Scientist: What surface of the target does the binder cover?

Colleague: A helical patch on a DUF305 domain-containing protein from Alphaproteobacteria, where hydrophobic side chains lie among glutamines and charged residues. Every structure and binding outcome we discuss is computed, not measured.

Scientist: The target sequence is: MGLAAFVSVAGASSAIAAADGFDARMAEAMTRMHHAMMLPPSGDPDRDFAAMMIPHHQGAIDMAKVQLQYGKDPRLRRLAQGIIVEQAQEIAVMQQILDEAPATHPQGHPQ

The starting design, a 75-residue minibinder, is: MEEILDFLANSKNPVARRKARQIRRFYERHRGGGGHHHRRFEIKMRYLITKLTNRYLDDEAEKDKSTDLFWEMLN

In silico complex, binder last:
């Protein structure tokens, strides 16, 4: 690892570091999401749906945050902002449903 | 939060200014809560700000600055 190699990469290393940061953060978000979605079935589709979709939504939020941090296209940045806020609300709904006892599911019948 | 609410209250769009004042009143009523209420409050505030930005700002520079301030608020 020569000093010349470090100097020759200085300008390119800023662009490479940004790309590496984006790629690394996106890969981290995907890995966390996939691991958290690998849940054994409980036999209750409503609870299984929510338990799987919460980490799916969190992964989408994490990736959208990466886009806000590294992305430049204002249209994609605004889309990412929308993803963050909309899916956070959906996570809150699903979490509230999971926090309810299964035998007292007041919203079991469609409203 | 204060910074983005102040920015939106000075929007070129009069509907956006009115919506920003409504969001500000909601913020002032609820900002002292803790625990579970605080998380739900933050989610709601971020949602309202984003809806205002996407639906009522019509100037691209204002939209871009709103998103920059949103990102700063998350950090």
């Amino acid at each position: 690892m020569g000093l010349a190699a470090f100097v020759s990469v200085a300008g390119a290393s800023s662009a490479i570091a940004a790309a590496d940061g984006f790629d690394a953060r996106m890969a981290e978000a995907m890995t966390r999401m996939h691991h958290a979605m690998m849940l054994p079935p409980s036999g209750d589709p409503d609870r299984d749906f929510a338990a799987m979709m919460i980490p799916h939504h969190q992964g989408a939020i994490d990736m959208a945050k990466v886009q806000l941090q590294y992305g430049k296209d204002p249209r994609l940045r605004r889309l990412a902002q929308g993803i963050i806020v909309e899916q956070a609300q959906e996570i809150a709904v699903m979490q509230q449903i999971l926090d309810e006892a299964p035998a007292t599911h007041p919203q079991g019948h469609p409203q | 939060m204060e910074e983005i609410l102040d920015f939106l209250a000075n929007s070129k769009n009069p509907v956006a200014r009115r919506k920003a004042r409504q969001i500000r009143r909601f913020y002032e009523r609820h900002r002292g809560g803790g625990g579970h209420h605080h998380r739900r409050f933050e989610i709601k505030m971020r949602y309202l700000i984003t809806k205002l930005t996407n639906r009522y700002l019509d100037d691209e520079a204002e939209k871009d600055k709103s998103t920059d301030l949103f990102w700063e608020m998350l950090n």

Substitutions are always in the binder, and the residues they touch belong to the target. Each design is built on the incumbent, the best so far, and compared with it.

Take I43A+N54R+D68V. On binder helix 3, I43 packs against A88 and Q89, and N54 grazes R78. On helix 4, D68 forms a salt bridge with R77. Is this predicted to strengthen or weaken binding?

Colleague: Predicted to weaken it, so the starting design stays. No reliable pose emerges. Alanine offers less packing surface and valine cannot pair with an arginine, so either could contribute.

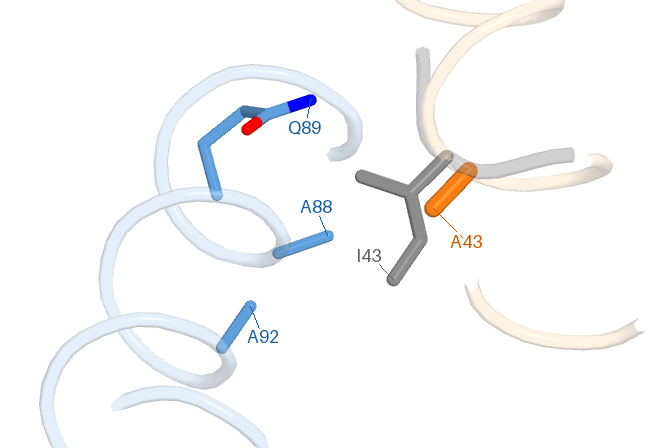
I43A beside target A88, Q89 and A92, with the old side chain gray, the new one orange and target residues blue. Only one of the repeated predictions is pictured each time, with dashes for its possible hydrogen bonds; the description keeps to bonds found in a majority of the models.

Scientist: In G32H+S66L+L74I, loop residue G32 and helix 4's S66 have no steady contact, while L74 brushes I84. Where does it stand against the incumbent?

Colleague: Ahead in predicted binding, and all three carry forward. I74 packs against K65 and I84, L66 lightly touches Q81, and H32 makes no lasting contact. Extra nonpolar contact along helix 4 may help, though no single substitution can be credited.

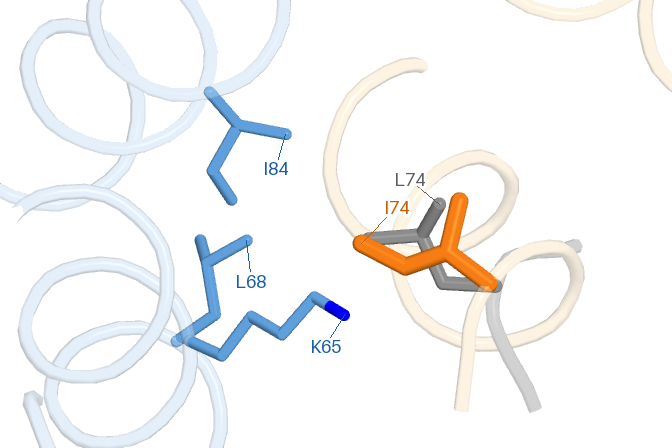
L74I with target K65, L68 and I84.

Scientist: Is the interaction likely to be reinforced by Y47T+T67Q+W71Q? Y47 lies against V85 and Q89, T67 packs on R77 and hydrogen-bonds to Q81, and W71 covers K65, L68 and Q69.

Colleague: No, likely undermined severely, and the binder's placement becomes uncertain. Two broad aromatic rings give way to smaller polar groups, which probably cover V85 and L68 poorly.

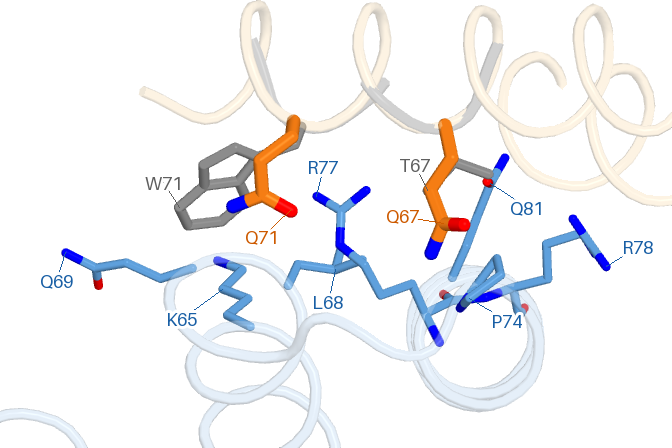
T67Q and W71Q overlaid on the earlier pose, near target K65, L68, Q69, R77 and Q81.

Scientist: I43F+K63Y+I74F replaces I43, against A88 and Q89; K63, which leans on R78 despite their like charges; and I74, against K65 and I84. True or false: it would favor binding.

Colleague: False; it is predicted to disfavor binding strongly, with no dependable pose. Three new rings may be hard to fit where aliphatic chains sit.

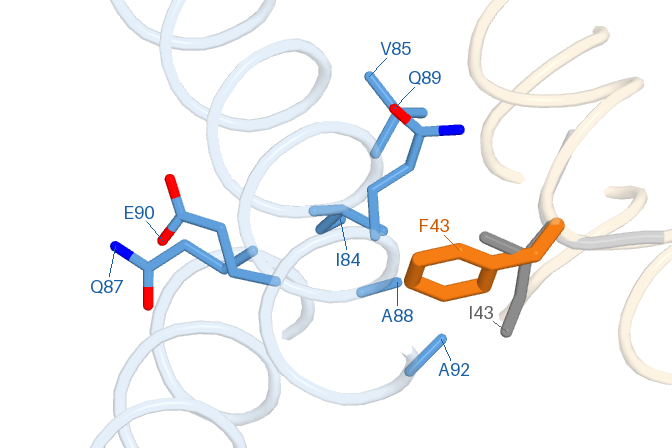
I43F overlaid on the earlier pose, near target I84, V85, A88, Q89 and A92.

Scientist: E3K+G33L+R39E+T53A changes helix 1, a loop and two sites in helix 3, none in steady contact with the target. Would dropping it mean missing a better binder?

Colleague: Yes, keep it; it is predicted to bind better and becomes the incumbent. The new residues make no steady contact either. The close approach of like charges between binder K63 and target R78 disappears, but the contacts don't otherwise explain the gain.

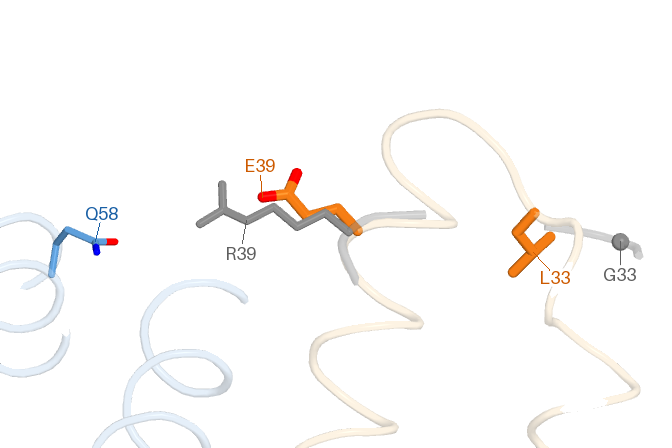
R39E and G33L, shown with target Q58.

Scientist: What about I43R+Y47I+E60P+F70H? I43 and Y47 cover A88, Q89 and V85. On helix 4, E60 pairs with R78, and F70 nestles among L68, Q81, I84 and V85. Stronger or weaker?

Colleague: Predicted to be much weaker, without a trustworthy pose. Histidine brings polar atoms into a largely hydrophobic site, while proline removes a charge and can disturb a helix. These are suspects among four simultaneous changes.

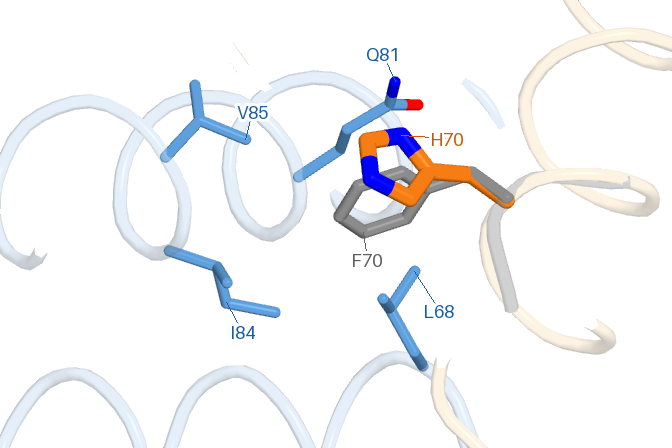
F70H overlaid on the earlier pose, among target L68, Q81, I84 and V85.

Scientist: Y47V+K63A+F70H+W71Y alters Y47 over V85 and Q89, K63 against R78, and the neighbors F70 and W71, which share L68. Where does that stand?

Colleague: Far behind the incumbent in the predictions, with no settled placement. Every replacement is smaller, so lost packing is a plausible cause, even though 70 and 71 remain aromatic.

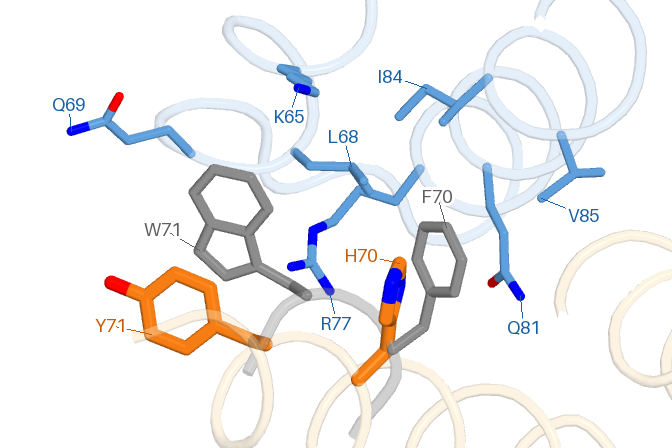
F70H and W71Y overlaid on the earlier pose, near target K65, L68, Q69, I84 and V85.

Scientist: Is I43R+W71L+I74L likely to reinforce the interaction? I43 meets A88 and Q89, W71 spans K65, L68 and Q69, and I74 touches K65 and I84.

Colleague: No, likely undermined badly. R43 packs against A88 and A92, and L71 reaches only L68. L74 keeps both partners, so those contacts don't require isoleucine. Binder K51 gains a salt bridge with E86, but that apparently cannot offset the changes, including the loss of tryptophan's broad coverage.

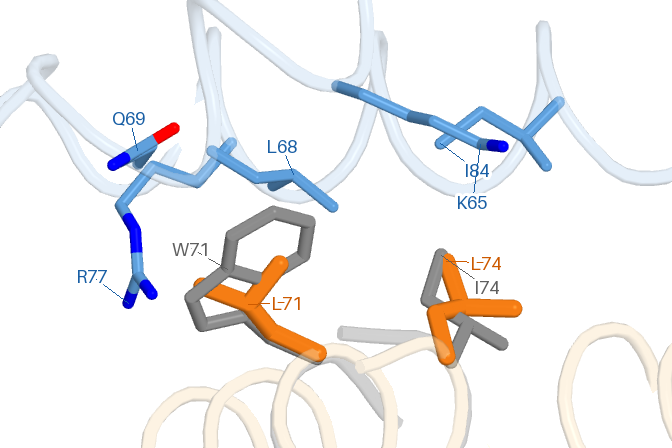
W71L and I74L with target K65, L68, Q69 and I84.

Scientist: In R40I+R46W+E60Q, helix 3's R40 skims A92 and Q96, R46 skims V85, and E60 pairs with R78. True or false: this would favor binding.

Colleague: False; predicted binding falls sharply. W46 packs against V85, but I40 only grazes A92 and Q60 has no steady contact. Glutamine has nearly glutamate's shape without its charge, so the lost salt bridge may be part of the cost.

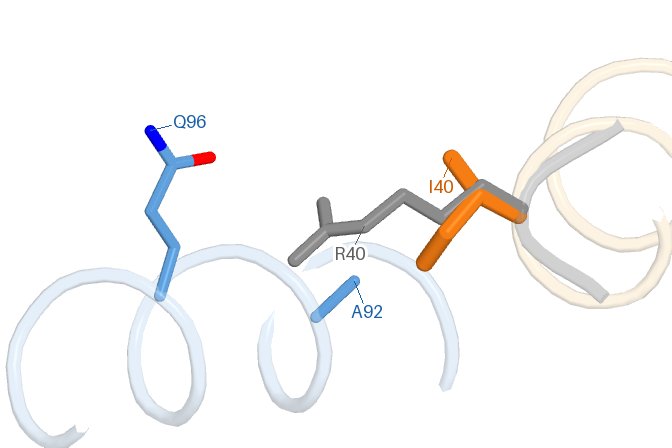
R40I with target A92 and Q96.

Scientist: I49V+D64E+F70L changes I49, which brushes Q81; D64, salt-bridged to R78; and F70, among L68, Q81, I84 and V85. Would I miss a better binder by dropping it?

Colleague: No, drop it; predicted binding declines steeply and the pose is unresolved. Each substitution preserves chemical class, which suggests shape matters too. Leucine lacks the flat ring, and glutamate holds its charge farther out.

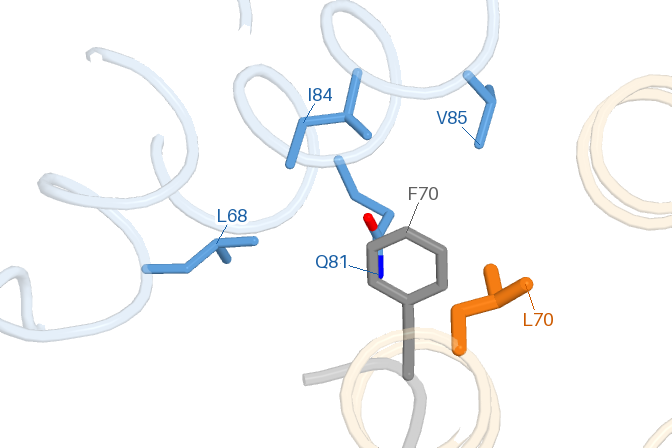
F70L among target L68, Q81, I84 and V85.

Scientist: Consider R46K+I49L+D68E+W71Q. R46 and I49 lightly touch V85 and Q81 respectively, D68 pairs with R77, and W71 covers K65, L68 and Q69. Does it strengthen or weaken binding?

Colleague: It is predicted to weaken it greatly, leaving no reliable pose. W71Q is the largest chemical change and my main suspect, although the milder three are not cleared.

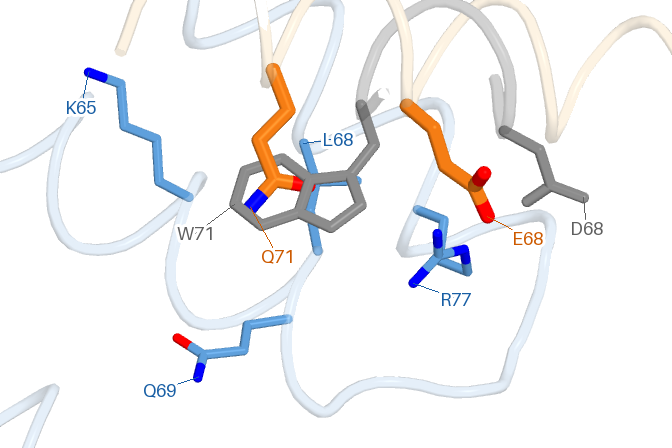
W71Q and D68E with target K65, L68, Q69 and R77.

Scientist: Where does K63D+D68L+I74K stand? K63 rests against R78, D68 bridges to R77, and I74 packs against K65 and I84.

Colleague: Far behind on predicted binding, and its position on the target is unclear. Aspartate near R78 could be attractive, but leucine cannot pair with R77, and K74 would put a positive charge near target K65 and hydrophobic I84.

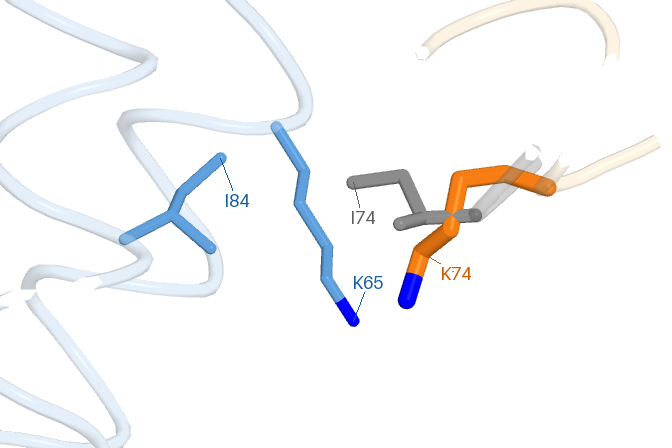
I74K overlaid on the earlier pose, beside target K65 and I84.

Scientist: With R40H+R46A+L66I+F70L, the first three old residues only graze the target: R40 at A92 and Q96, R46 at V85, and L66 at Q81. F70 sits against L68, Q81, I84 and V85. Is the interaction likely reinforced?

Colleague: No, likely undermined heavily, with no convincing pose. F70L again accompanies a large drop, now with different partners, which adds to the suspicion that leucine underfills this site.

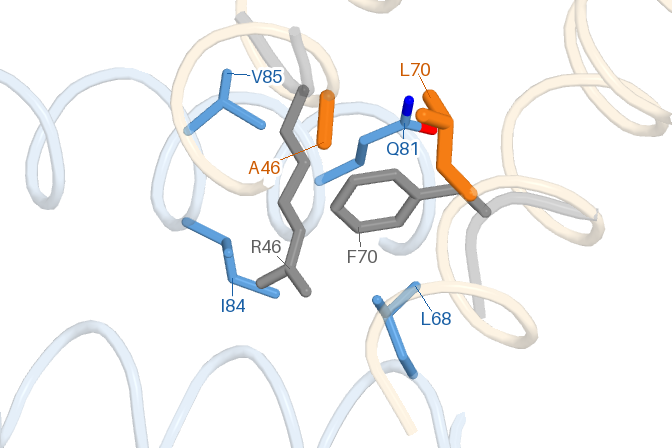
F70L and R46A overlaid on the earlier pose, near target L68, Q81, I84 and V85.

Scientist: I43A+F70Y+I74M changes I43 at A88 and Q89, along with F70 and I74, which both touch I84. True or false: it would favor binding.

Colleague: False; the prediction is far worse, and no pose is dependable. Tyrosine keeps the ring but adds a hydroxyl that may be costly to bury. Reduced packing at 43 or the flexible methionine could also contribute.

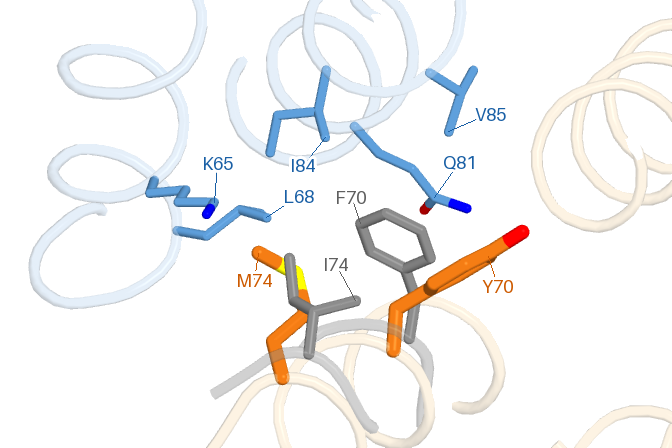
F70Y and I74M overlaid on the earlier pose, near target K65, L68, Q81, I84 and V85.

Scientist: Y47F+L66M+F70I involves Y47 on V85 and Q89, L66 at the edge of Q81, and F70 in its site beside L68 and I84. Would dropping it cost me a better binder?

Colleague: No, drop it; predicted binding declines a great deal and the placement is uncertain. Branched isoleucine probably cannot reproduce the phenylalanine's fit. We can't tell whether Y47's hydroxyl matters separately.

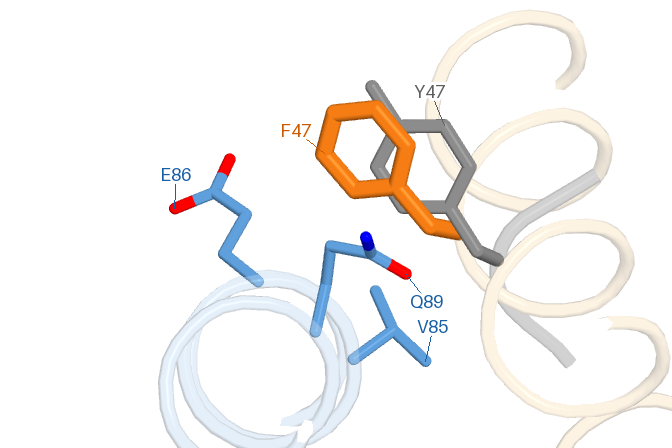
Y47F with target V85, E86 and Q89.

Scientist: In N13S+R46L+N54E, loop residue N13 and helix 3's N54 have no steady contact in the incumbent, and R46 brushes V85. Is it predicted to strengthen or weaken binding?

Colleague: Predicted to strengthen it, and all three carry forward. S13 makes no steady contact, and L46 still only brushes V85. E54 sits near the like-charged E86, yet binder K51 now packs against E86 and forms a salt bridge with it. That pairing may help, as may a nonpolar neighbor for V85, but their shares can't be separated.

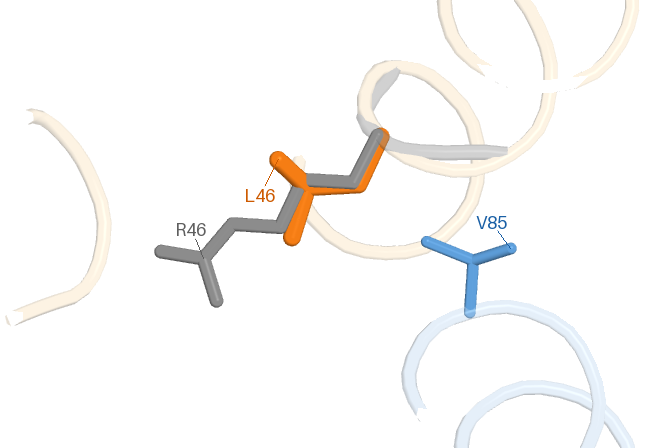
R46L beside target V85.

Scientist: Then R40T+I43H+K44E+T50Y, all on helix 3. R40 now hydrogen-bonds to Q96 and the backbone of A92, I43 packs against A88 and Q89, and K44 grazes Q89. T50 rests on Q81 and V85 and hydrogen-bonds to Q81. Where does it stand?

Colleague: Far behind in the predictions, with no reliable pose. Threonine probably lacks arginine's reach at 40, and tyrosine may crowd the space T50 occupies.

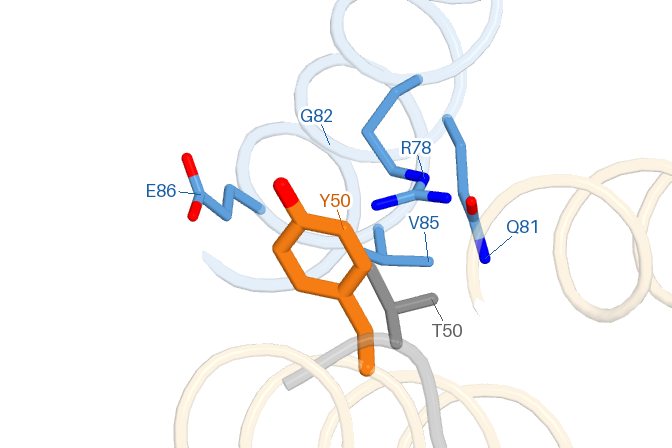
T50Y with target R78, Q81, G82, V85 and E86.

Scientist: Is I43Y+E60Y+K63Q likely to reinforce the interaction? I43 touches A88 and Q89, E60 forms a salt bridge with R78, and K63 packs against that arginine.

Colleague: No, likely undermined. Y43 packs against A88 and makes a backbone hydrogen bond with Q89. Q63 both packs against R78 and hydrogen-bonds to it, and binder Y47 gains contact with E86. But Y60 has no steady contact, so the lost charge pair may outweigh those additions.

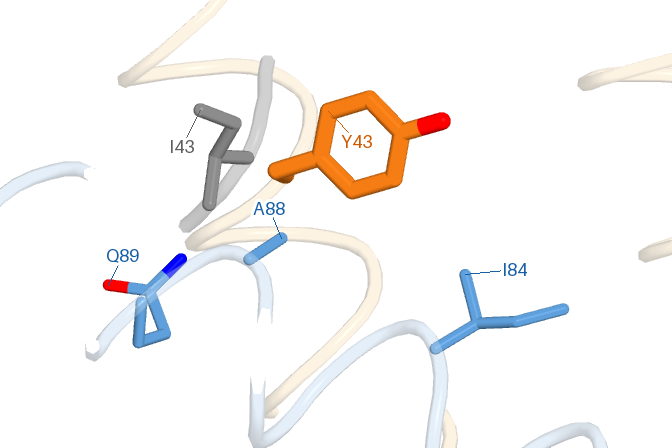
I43Y with target I84, A88 and Q89.

Scientist: R40Q+I43N+Y47T+T50L changes R40, bonded to A92 and Q96; I43, against A88 and Q89; Y47, over V85 and Q89; and T50, on Q81 and V85. True or false: it would favor binding.

Colleague: False; it is predicted to disfavor binding strongly. Q40 only packs against A92, N43 trades its packing for a backbone hydrogen bond with Q89, and T47 scarcely reaches V85 and Q89. L50 keeps the packing but loses the hydrogen bond.

Elsewhere, binder L46 and T67 gain packing on V85 and Q81 respectively. K51 stops packing against E86, and E54 no longer crowds that charge, while K63 again approaches the like-charged R78. The thinner contact along helix 3 probably dominates.

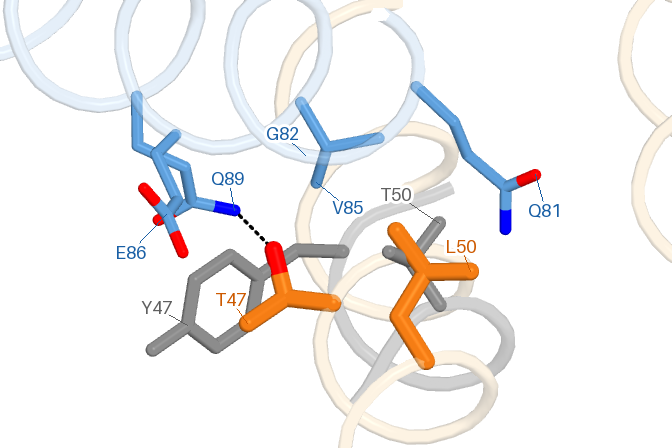
T50L and Y47T with target Q81, G82, V85, E86 and Q89.

Scientist: Which design is best overall?

Colleague: The one combining G32H+S66L+L74I, E3K+G33L+R39E+T53A and N13S+R46L+N54E. It is predicted to bind far better than the start, and its modelled interface is confident.

Its sequence is: MEKILDFLANSKSPVARRKARQIRRFYERHRHLGGHHHERFEIKMLYLITKLAERYLDDEAEKDKLTDLFWEMIN

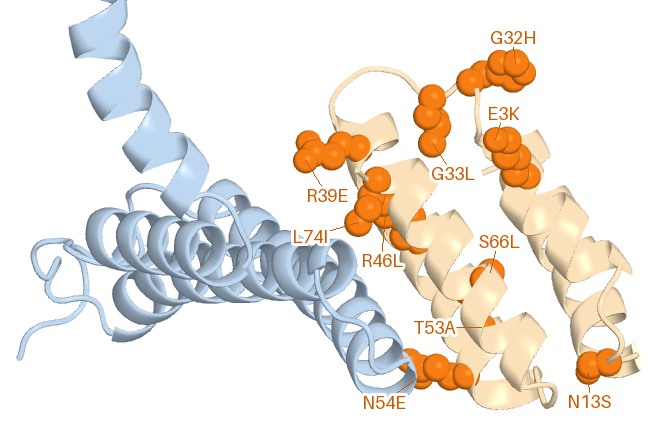
The final complex, with the target pale blue, the binder pale orange and side chains that differ from the start as orange spheres.

Scientist: So what does this target want from a binder?

Colleague: The predictions favor keeping the original packing residues and changing their surroundings. On binder helix 4, that means phenylalanine at 70 against target L68, Q81, I84 and V85, tryptophan at 71 across K65, L68 and Q69, and an aliphatic residue such as isoleucine at 74. On helix 3, they favor I43 against A88 and Q89, and Y47 over V85 and Q89.

Around that packing, they favor the small hydroxyl-bearing T50 and T67 for target Q81, acidic E60 and D64 for R78, and D68 for R77. Binder K51 supplies a positive partner for E86, and R40 reaches A92 and Q96.

They argue against shrinking the aromatic residues, adding polar or charged groups at 43, 70 or 74, and removing the acids facing the arginines. Even designs with conservative replacements of F70 fare poorly. Because the substitutions always come in groups, these are predicted preferences drawn from combinations, and no single position's contribution is isolated.